Minibinder design against bacterial type II secretion system protein E

Target sequence: MAAIINKINEERDCHILTLEDPIEYLHKHKTSIVNQREIGHDSNSYANALRAALREDPDVILVGEMRDMETISIAITAAETGHLVFSTLHTIGAANTIDRIIDVFPPYQQQQIKVQLSTILQGVISQQLLARRDKHGRAAALEIMIPNPAIRNLIREGKTHQINSIIQTGAKFGMQTMDNSLLNLYRRNIISYEDAMVYAADQENIMRLASI

Starting binder: QDEDEDDEGALIIMGDPERPSGMNLEDIAEFLEQILEEVEDDDEEEEDDEPGRPRRQFLRAALEAVERRLERRR

Here is the predicted structure of the unmutated complex.
């Protein structure tokens, strides 16, 4: 997040807001206005800080982590009102990330959240880091979901379990499933077969594809 | 996995592409491309488990996906 904020500050004339716990990097004002807010220890501090920060009408909002219903609700509302919002969750897979967001809300609100999310979601990038086999360091396996009309309909209808199929057929549009990413790393001899299987979402399918 | 929070995670991008602030897919792609250029220069000297390297790969994948989506519209 810090590198993103610094780059925006250097290259664009816009108001940037960051919400971090704690602030990992102090950003200097260059071409953009950067407001940094350090979030306290409890979850209410995130929601209150976000509400207060939105009164400053920023162009970009970086939320370090969406932790609770209030924070998620405010972030969605900010996106609907024209803000670009970046945030993180500790989830694996695009569908699971979407489900995590929806599941935070009580059942009577979930349909509204599905509709809102289906409209404003611009992308989900899920990452797993694995030890490299070919040299020192880590390799990233990435699932990349870029909503198209089909994915947006699936979100709206609560059929997130079908999103993976759309991602798998969308390689020409820049989408990629986690399992295909793992398979690619294995075929390039970057990670072991055992690691690909440990991290795979569908072990039966990746096992079959690895043998071809 | 170990207990390192950076081993797994999801980056979520939300926004209205028709927002008057001018942030649409093309603007997002330019923004990500510029960030990646700066992060790539810094990453060559990072040897610790700092968030920059995994986030750089994350952002590169996001940029490529956005660029492919933009080309499809044409």
């Amino acid at each position: 997040m810090a590198a993103i904020i610094n780059k925006i500050n250097e290259e664009r004339d816009c108001h940037i807001l960051t919400l971090e716990d704690p602030i990992e990097y102090l950003h200097k004002h260059k071409t953009s206005i950067v407001n940094q807010r350090e979030i306290g220890h409890d979850s209410n501090s995130y929601a209150n800080a976000l509400r207060a920060a939105l009164r400053e009408d920023p162009d970009v909002i970086l939320v370090g982590e969406m932790r609770d219903m209030e924070t998620i609700s405010i972030a969605i509302t900010a996106a609907e009102t024209g803000h670009l919002v970046f945030s993180t969750l500790h989830t694996i897979g695009a569908a699971n990330t979407i489900d995590r967001i929806i599941d935070v809300f009580p059942p009577y609100q979930q349909q509204q959240i599905k509709v809102q999310l289906s409209t404003i979601l611009q992308g989900v990038i899920s990452q797993q880091l694995l030890a490299r086999r070919d040299k020192h360091g880590r390799a990233a396996a990435l699932e990349i979901m870029i909503p198209n009309p089909a994915i947006r309909n699936l979100i709206r209808e609560g059929k997130t379990h079908q999103i993976n199929s759309i991602i798998q057929t969308g390689a020409k549009f820049g989408m990629q499933t986690m399992d295909n990413s793992l398979l690619n790393l294995y075929r390039r001899n970057i990670i072991s077969y055992e690691d690909a299987m440990v991290y795979a979402a569908d072990q039966e399918n990746i096992m079959r594809l690895a043998s071809i | 996995q170990d207990e390192d929070e950076d081993d797994e995670g999801a980056l979520i991008i939300m926004g209205d592409p028709e927002r008057p602030s001018g942030m649409n897919l093309e603007d997002i792609a330019e923004f990500l491309e510029q960030i990646l250029e700066e992060v790539e220069d810094d990453d060559e000297e990072e040897e610790d488990d700092e968030p920059g390297r995994p986030r750089r790969q994350f952002l590169r994948a996001a940029l490529e996906a956005v660029e492919r989506r933009l080309e499809r519209r044409r």

All structures and binding outcomes here come from computational prediction, and none has been measured.

Step 1 makes A10->L/I12->Q in the binder's strand. The starting design has no reliable placement on the target, so its residues have no assignable contacts. Due to these substitutions, the predicted interaction is undermined. The variant is also unplaced, leaving no contacts to explain the loss.

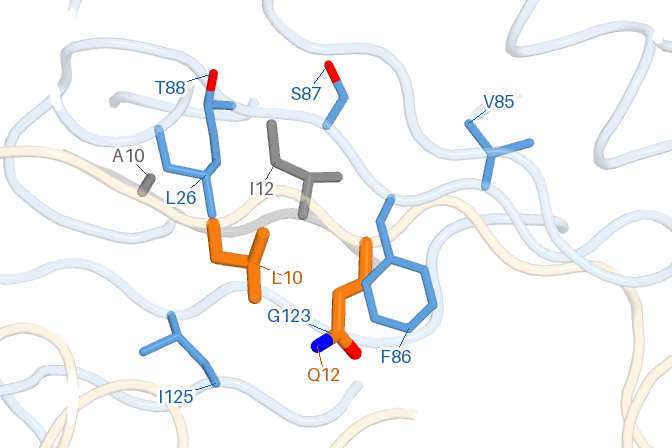
Binder A10->L/I12->Q near target F86, S87 and I125, with old side chains in gray, new ones in orange and target residues in blue. These views use one predicted model apiece and draw its polar contacts as dashes; the text counts only contacts that most of the models share.

Step 2 tries D7->L/E8->D on the starting design, where a loop enters the strand and neither residue has a known partner. Predicted binding holds. Removing one negative charge and shortening another side chain leaves the pose uncertain, and the pair is not kept.

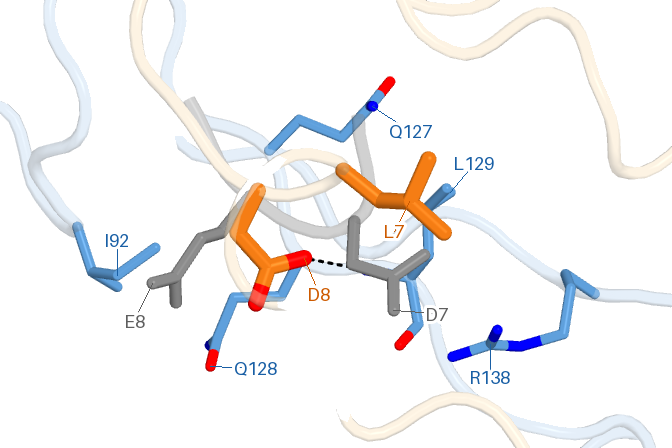
Binder D7->L/E8->D near target I92, L129 and R138.

Step 3 introduces charges with M14->R/S21->E, at strand and loop positions without established contacts. Owing to this pair, the modelled complex weakens. No dependable pose emerges to show why.

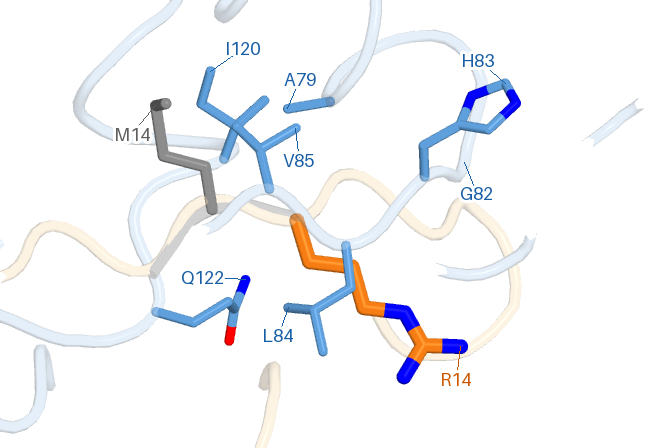
Binder M14->R near target A79, V85 and I120.

Step 4 combines M14->V/G15->W/D27->Y/A61->M, in the strand, the following loop and the first and second helices respectively, all without known partners. Relative to the current lead, the set weakens the predicted association. The binder remains unplaced, and no single substitution can be blamed.

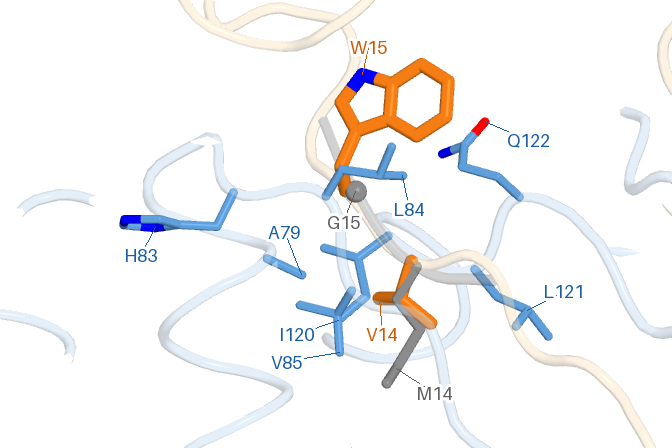
Binder M14->V/G15->W near target A79, H83 and I120.

Step 5 makes Q34->D/E38->D in the first helix, whose contacts are undetermined. What follows for predicted binding is no net effect. The pose stays unresolved, and the starting design remains the current lead.

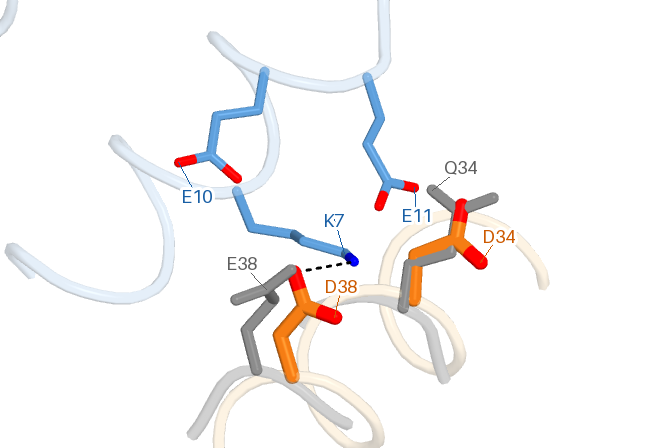
Binder Q34->D/E38->D near target K7, E10 and E11.

Step 6 applies M14->R/L25->D/L59->M/A61->V across the strand and both helices, again with no prior contacts to go on. Due to this set, the computed interaction is undermined. Two hydrophobic side chains become charged, which could be costly if they are buried, but there is no trustworthy pose to check.

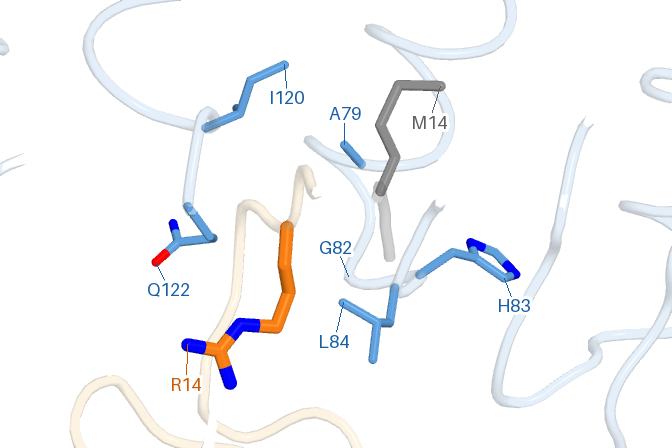
Binder M14->R near target A79, L84 and I120, with the old binder laid onto the new pose.

Step 7 makes R19->N/I35->T, at loop and first-helix positions with no defined partners. Binding is expected to hold. The binder still finds no settled position, and neither substitution is carried forward.

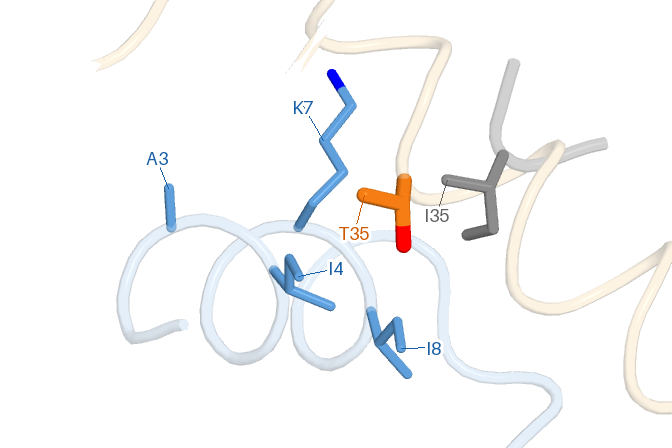
Binder I35->T near target I4, K7 and I8.

Step 8 makes G9->M/D16->A, in the strand and the loop after it, where contacts are likewise unknown. Owing to this pair, the modelled complex strengthens greatly, and the variant becomes the current lead. A credible pose now appears: binder M9 rests against target H90 and forms a backbone hydrogen bond with target Q127, while binder A16 grazes target A79 and H83. Methionine favors strand geometry more than glycine does, and alanine removes a charge beside the target. Either or both may help the strand dock.

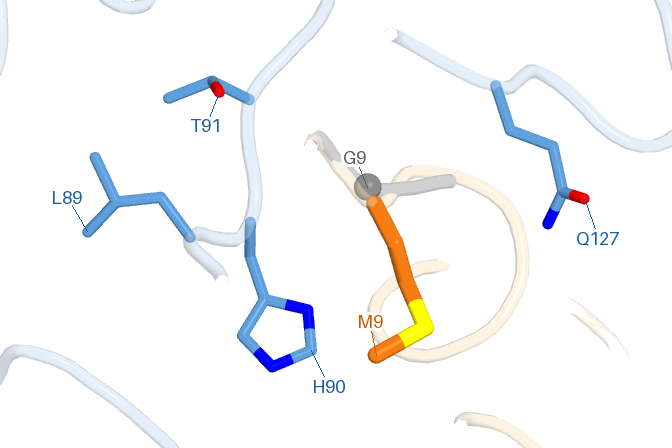
Binder G9->M near target L89, H90 and Q127.

Step 9 tries A16->S/I28->R on this new lead. Binder A16 lightly touches target A79 and H83, and I28 in the first helix brushes target Q122, I125 and I146. Relative to the current lead, the pair weakens the predicted association. Binder S16 gains a backbone hydrogen bond to target A79, and R28 only skims target Q122. The pose shifts, adding some second-helix contacts but separating binder L25 from target I146 and binder F31 from target V60, and breaking the bond from binder M23 to target Q122. A charge near nonpolar residues may be responsible, though it is not tested alone.

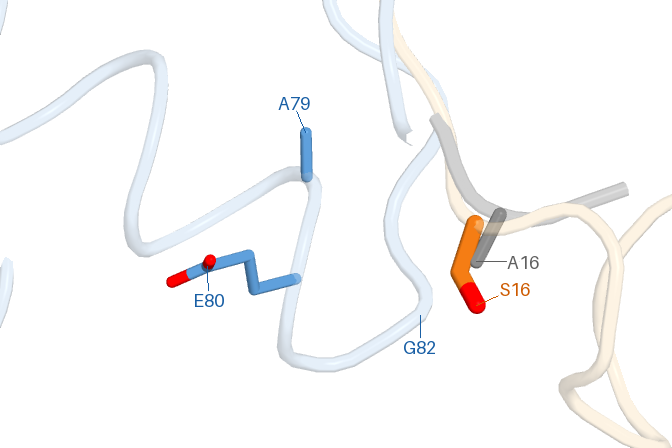
Binder A16->S near target A79, E80 and G82.

Step 10 changes the binder by I13->V/E18->M. Strand residue I13 lies against target F86, Q122 and G123, with backbone hydrogen bonds to Q122 and G123. Loop residue E18 has no steady partner. What follows for predicted binding is impairment. Binder V13 keeps the same partners, but the pose moves: binder M23 and L25 lose target Q122 and I146, while the helices pick up target I16, L84 and I125. The smaller valine may seat the strand differently, although a role for M18 cannot be excluded.

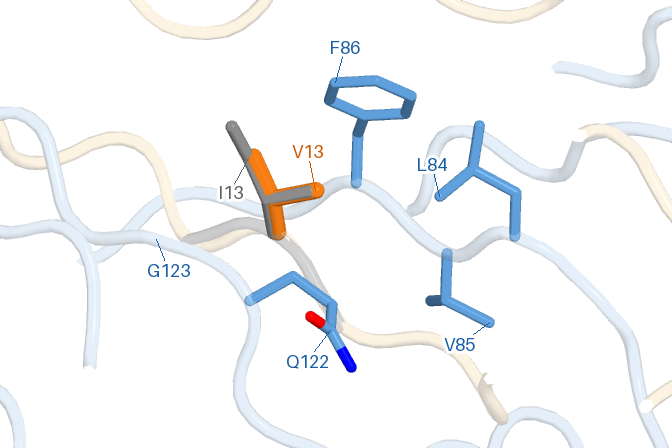
Binder I13->V near target F86, Q122 and G123.

Step 11 makes I13->Y/E50->N, replacing the same isoleucine against target F86, Q122 and G123, along with a loop residue that has no lasting contact. Due to this pair, the predicted interaction is severely undermined. The binder loses its defined pose. Tyrosine is probably too bulky where the backbones pair so closely, making it the likelier cause.

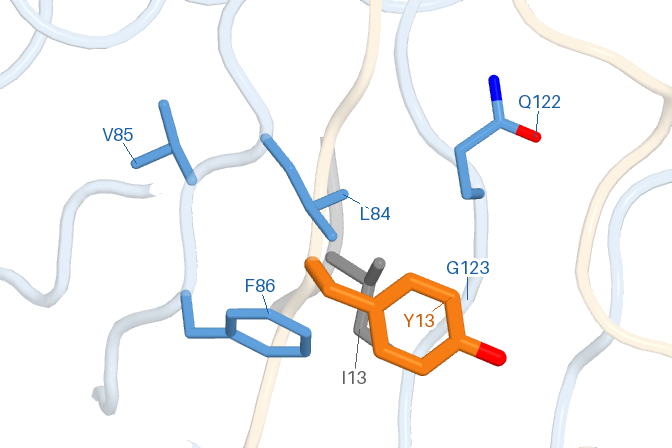
Binder I13->Y near target L84, F86 and G123.

Step 12 makes I12->V/M14->I in the strand. Binder I12 touches target T88, L89, T97 and I101, and binder M14 touches target M66, A75, V85 and I120. Their backbones bond to target S87 and V85 respectively. Predicted binding improves, and this becomes the current lead. Both backbone pairings survive. Binder V12 retains target L89 and I101, while I14 gives up target M66 and adds I76, A79 and L121. Binder I35 also reaches target V60 and L62, and binder V39 reaches target T18. Compact, beta-branched side chains suit a strand and may fit this hydrophobic surface more snugly, but the two effects cannot be separated.

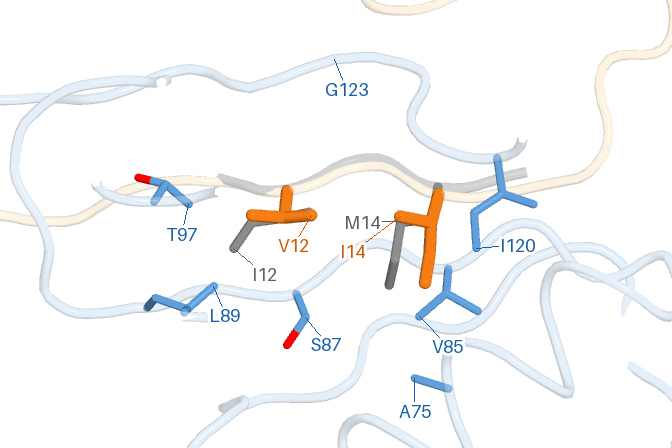
Binder I12->V/M14->I near target A75, V85, L89 and I120.

Step 13 tries G15->S/R72->K. Binder G15, just past the strand, hydrogen bonds through its backbone to target I120 and Q122, while R72 in the second helix has no steady contact. Owing to this pair, the computed complex weakens. Binder S15 keeps those bonds, adds one to the backbone of target H83 and touches target L84, and binder A16 meets target E80. However, binder I14 loses target I76 and binder I35 loses target L62. Making room for serine may loosen hydrophobic packing that matters more than the added bond.

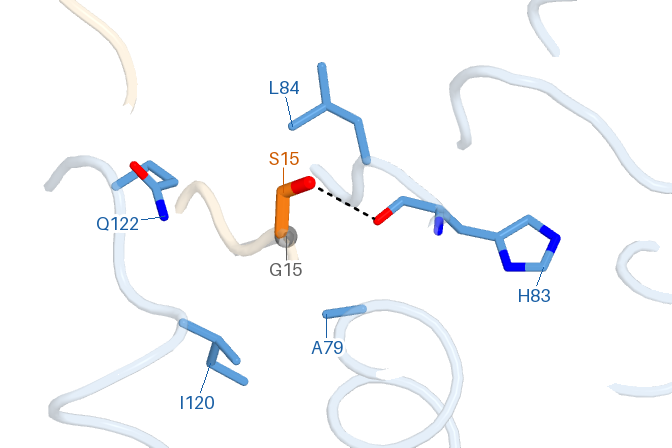
Binder G15->S near target H83, L84, I120 and Q122.

Step 14 makes E8->R/F58->R. Binder E8 leans on target I92, and F58 in the second helix sits against target T88 and Q127. Relative to the current lead, the pair sharply weakens the predicted association. No reliable pose remains. Exchanging a packed aromatic ring for a charge is a plausible cause, though this step alone cannot distinguish the two arginines.

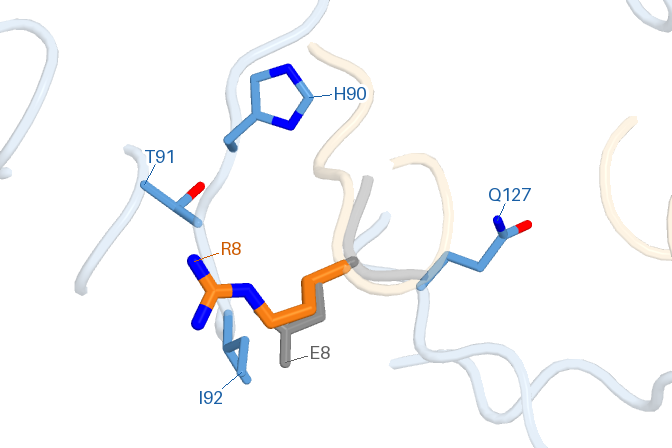
Binder E8->R near target H90, I92 and Q127.

Step 15 changes the binder by D7->A/E8->R/A62->S/R68->A. Loop residue D7 touches target L129, pairs with its backbone and forms a salt bridge with target R138. Binder E8 meets target I92. In the second helix, A62 meets target I125 and R68 has no steady partner. What follows for predicted binding is enhancement, and all four are kept. The salt bridge from position 7 is gone and the other contacts persist, so the contacts do not explain the gain. E8->R is tolerated in this company, which points to F58->R as the likelier problem in step 14.

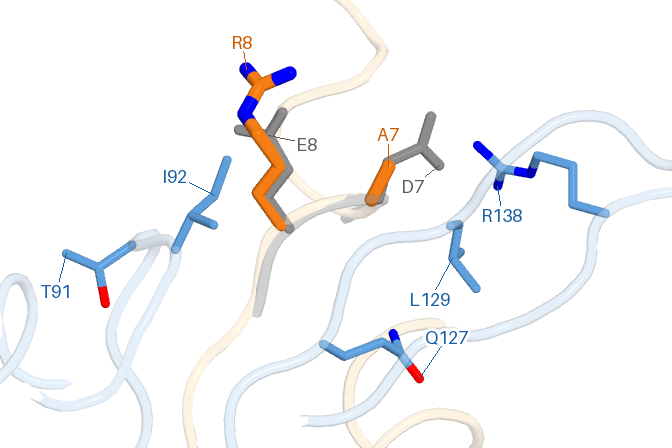
Binder D7->A/E8->R near target I92, L129 and R138.

The best design overall comes from step 15. It carries D7->A/E8->R/G9->M/I12->V/M14->I/D16->A/A62->S/R68->A and is predicted to bind far better than the start, with a well-defined interface.

Final binder: QDEDEDARMALVIIGAPERPSGMNLEDIAEFLEQILEEVEDDDEEEEDDEPGRPRRQFLRASLEAVEARLERRR

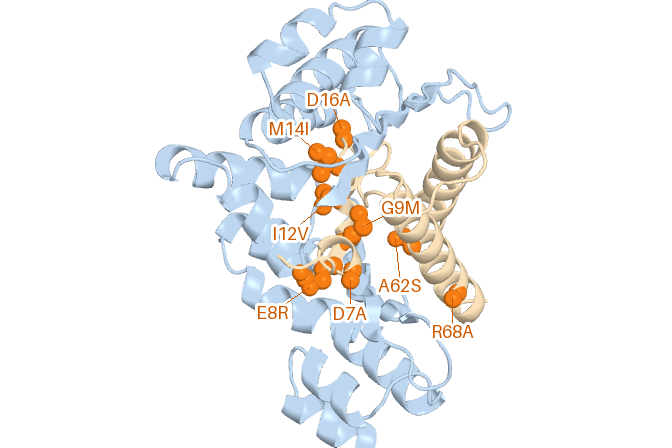
The whole final complex, with the target in pale blue, the binder in pale orange and side chains that differ from the start as orange spheres.

The predictions favor a binder whose strand pairs with target backbone on both sides. Binder A10, V12 and I14 bond to target L89, S87 and V85, while binder M9, L11 and I13 bond to target Q127, I125 and Q122 to G123. These positions suit nonpolar side chains of closely matched size: methionine at 9 against target H90, valine at 12 against target L89 and I101, isoleucine at 13 against target F86, and isoleucine at 14 among target A75, I76, I120 and L121. Small residues, glycine at 15 and alanine at 16, are favored where the strand ends. These preferences come from substitutions made in groups.

The binder's helices extend the modelled interface. Its F31, L32 and I35 offer hydrophobic side chains to the patch formed by target V60, L62, L84 and F86, and its F58 sets an aromatic ring against target T88 and Q127. Binder D4, E5, E30 and R55 form salt bridges with target R138, R67, R12 and E20 respectively, although no step tests them.

The predictions argue against variants that shrink or enlarge binder I13, put serine at 15 or 16, or replace I28 or F58 with arginine. They favor preserving backbone pairing and hydrophobic fit over adding or keeping an individual polar contact.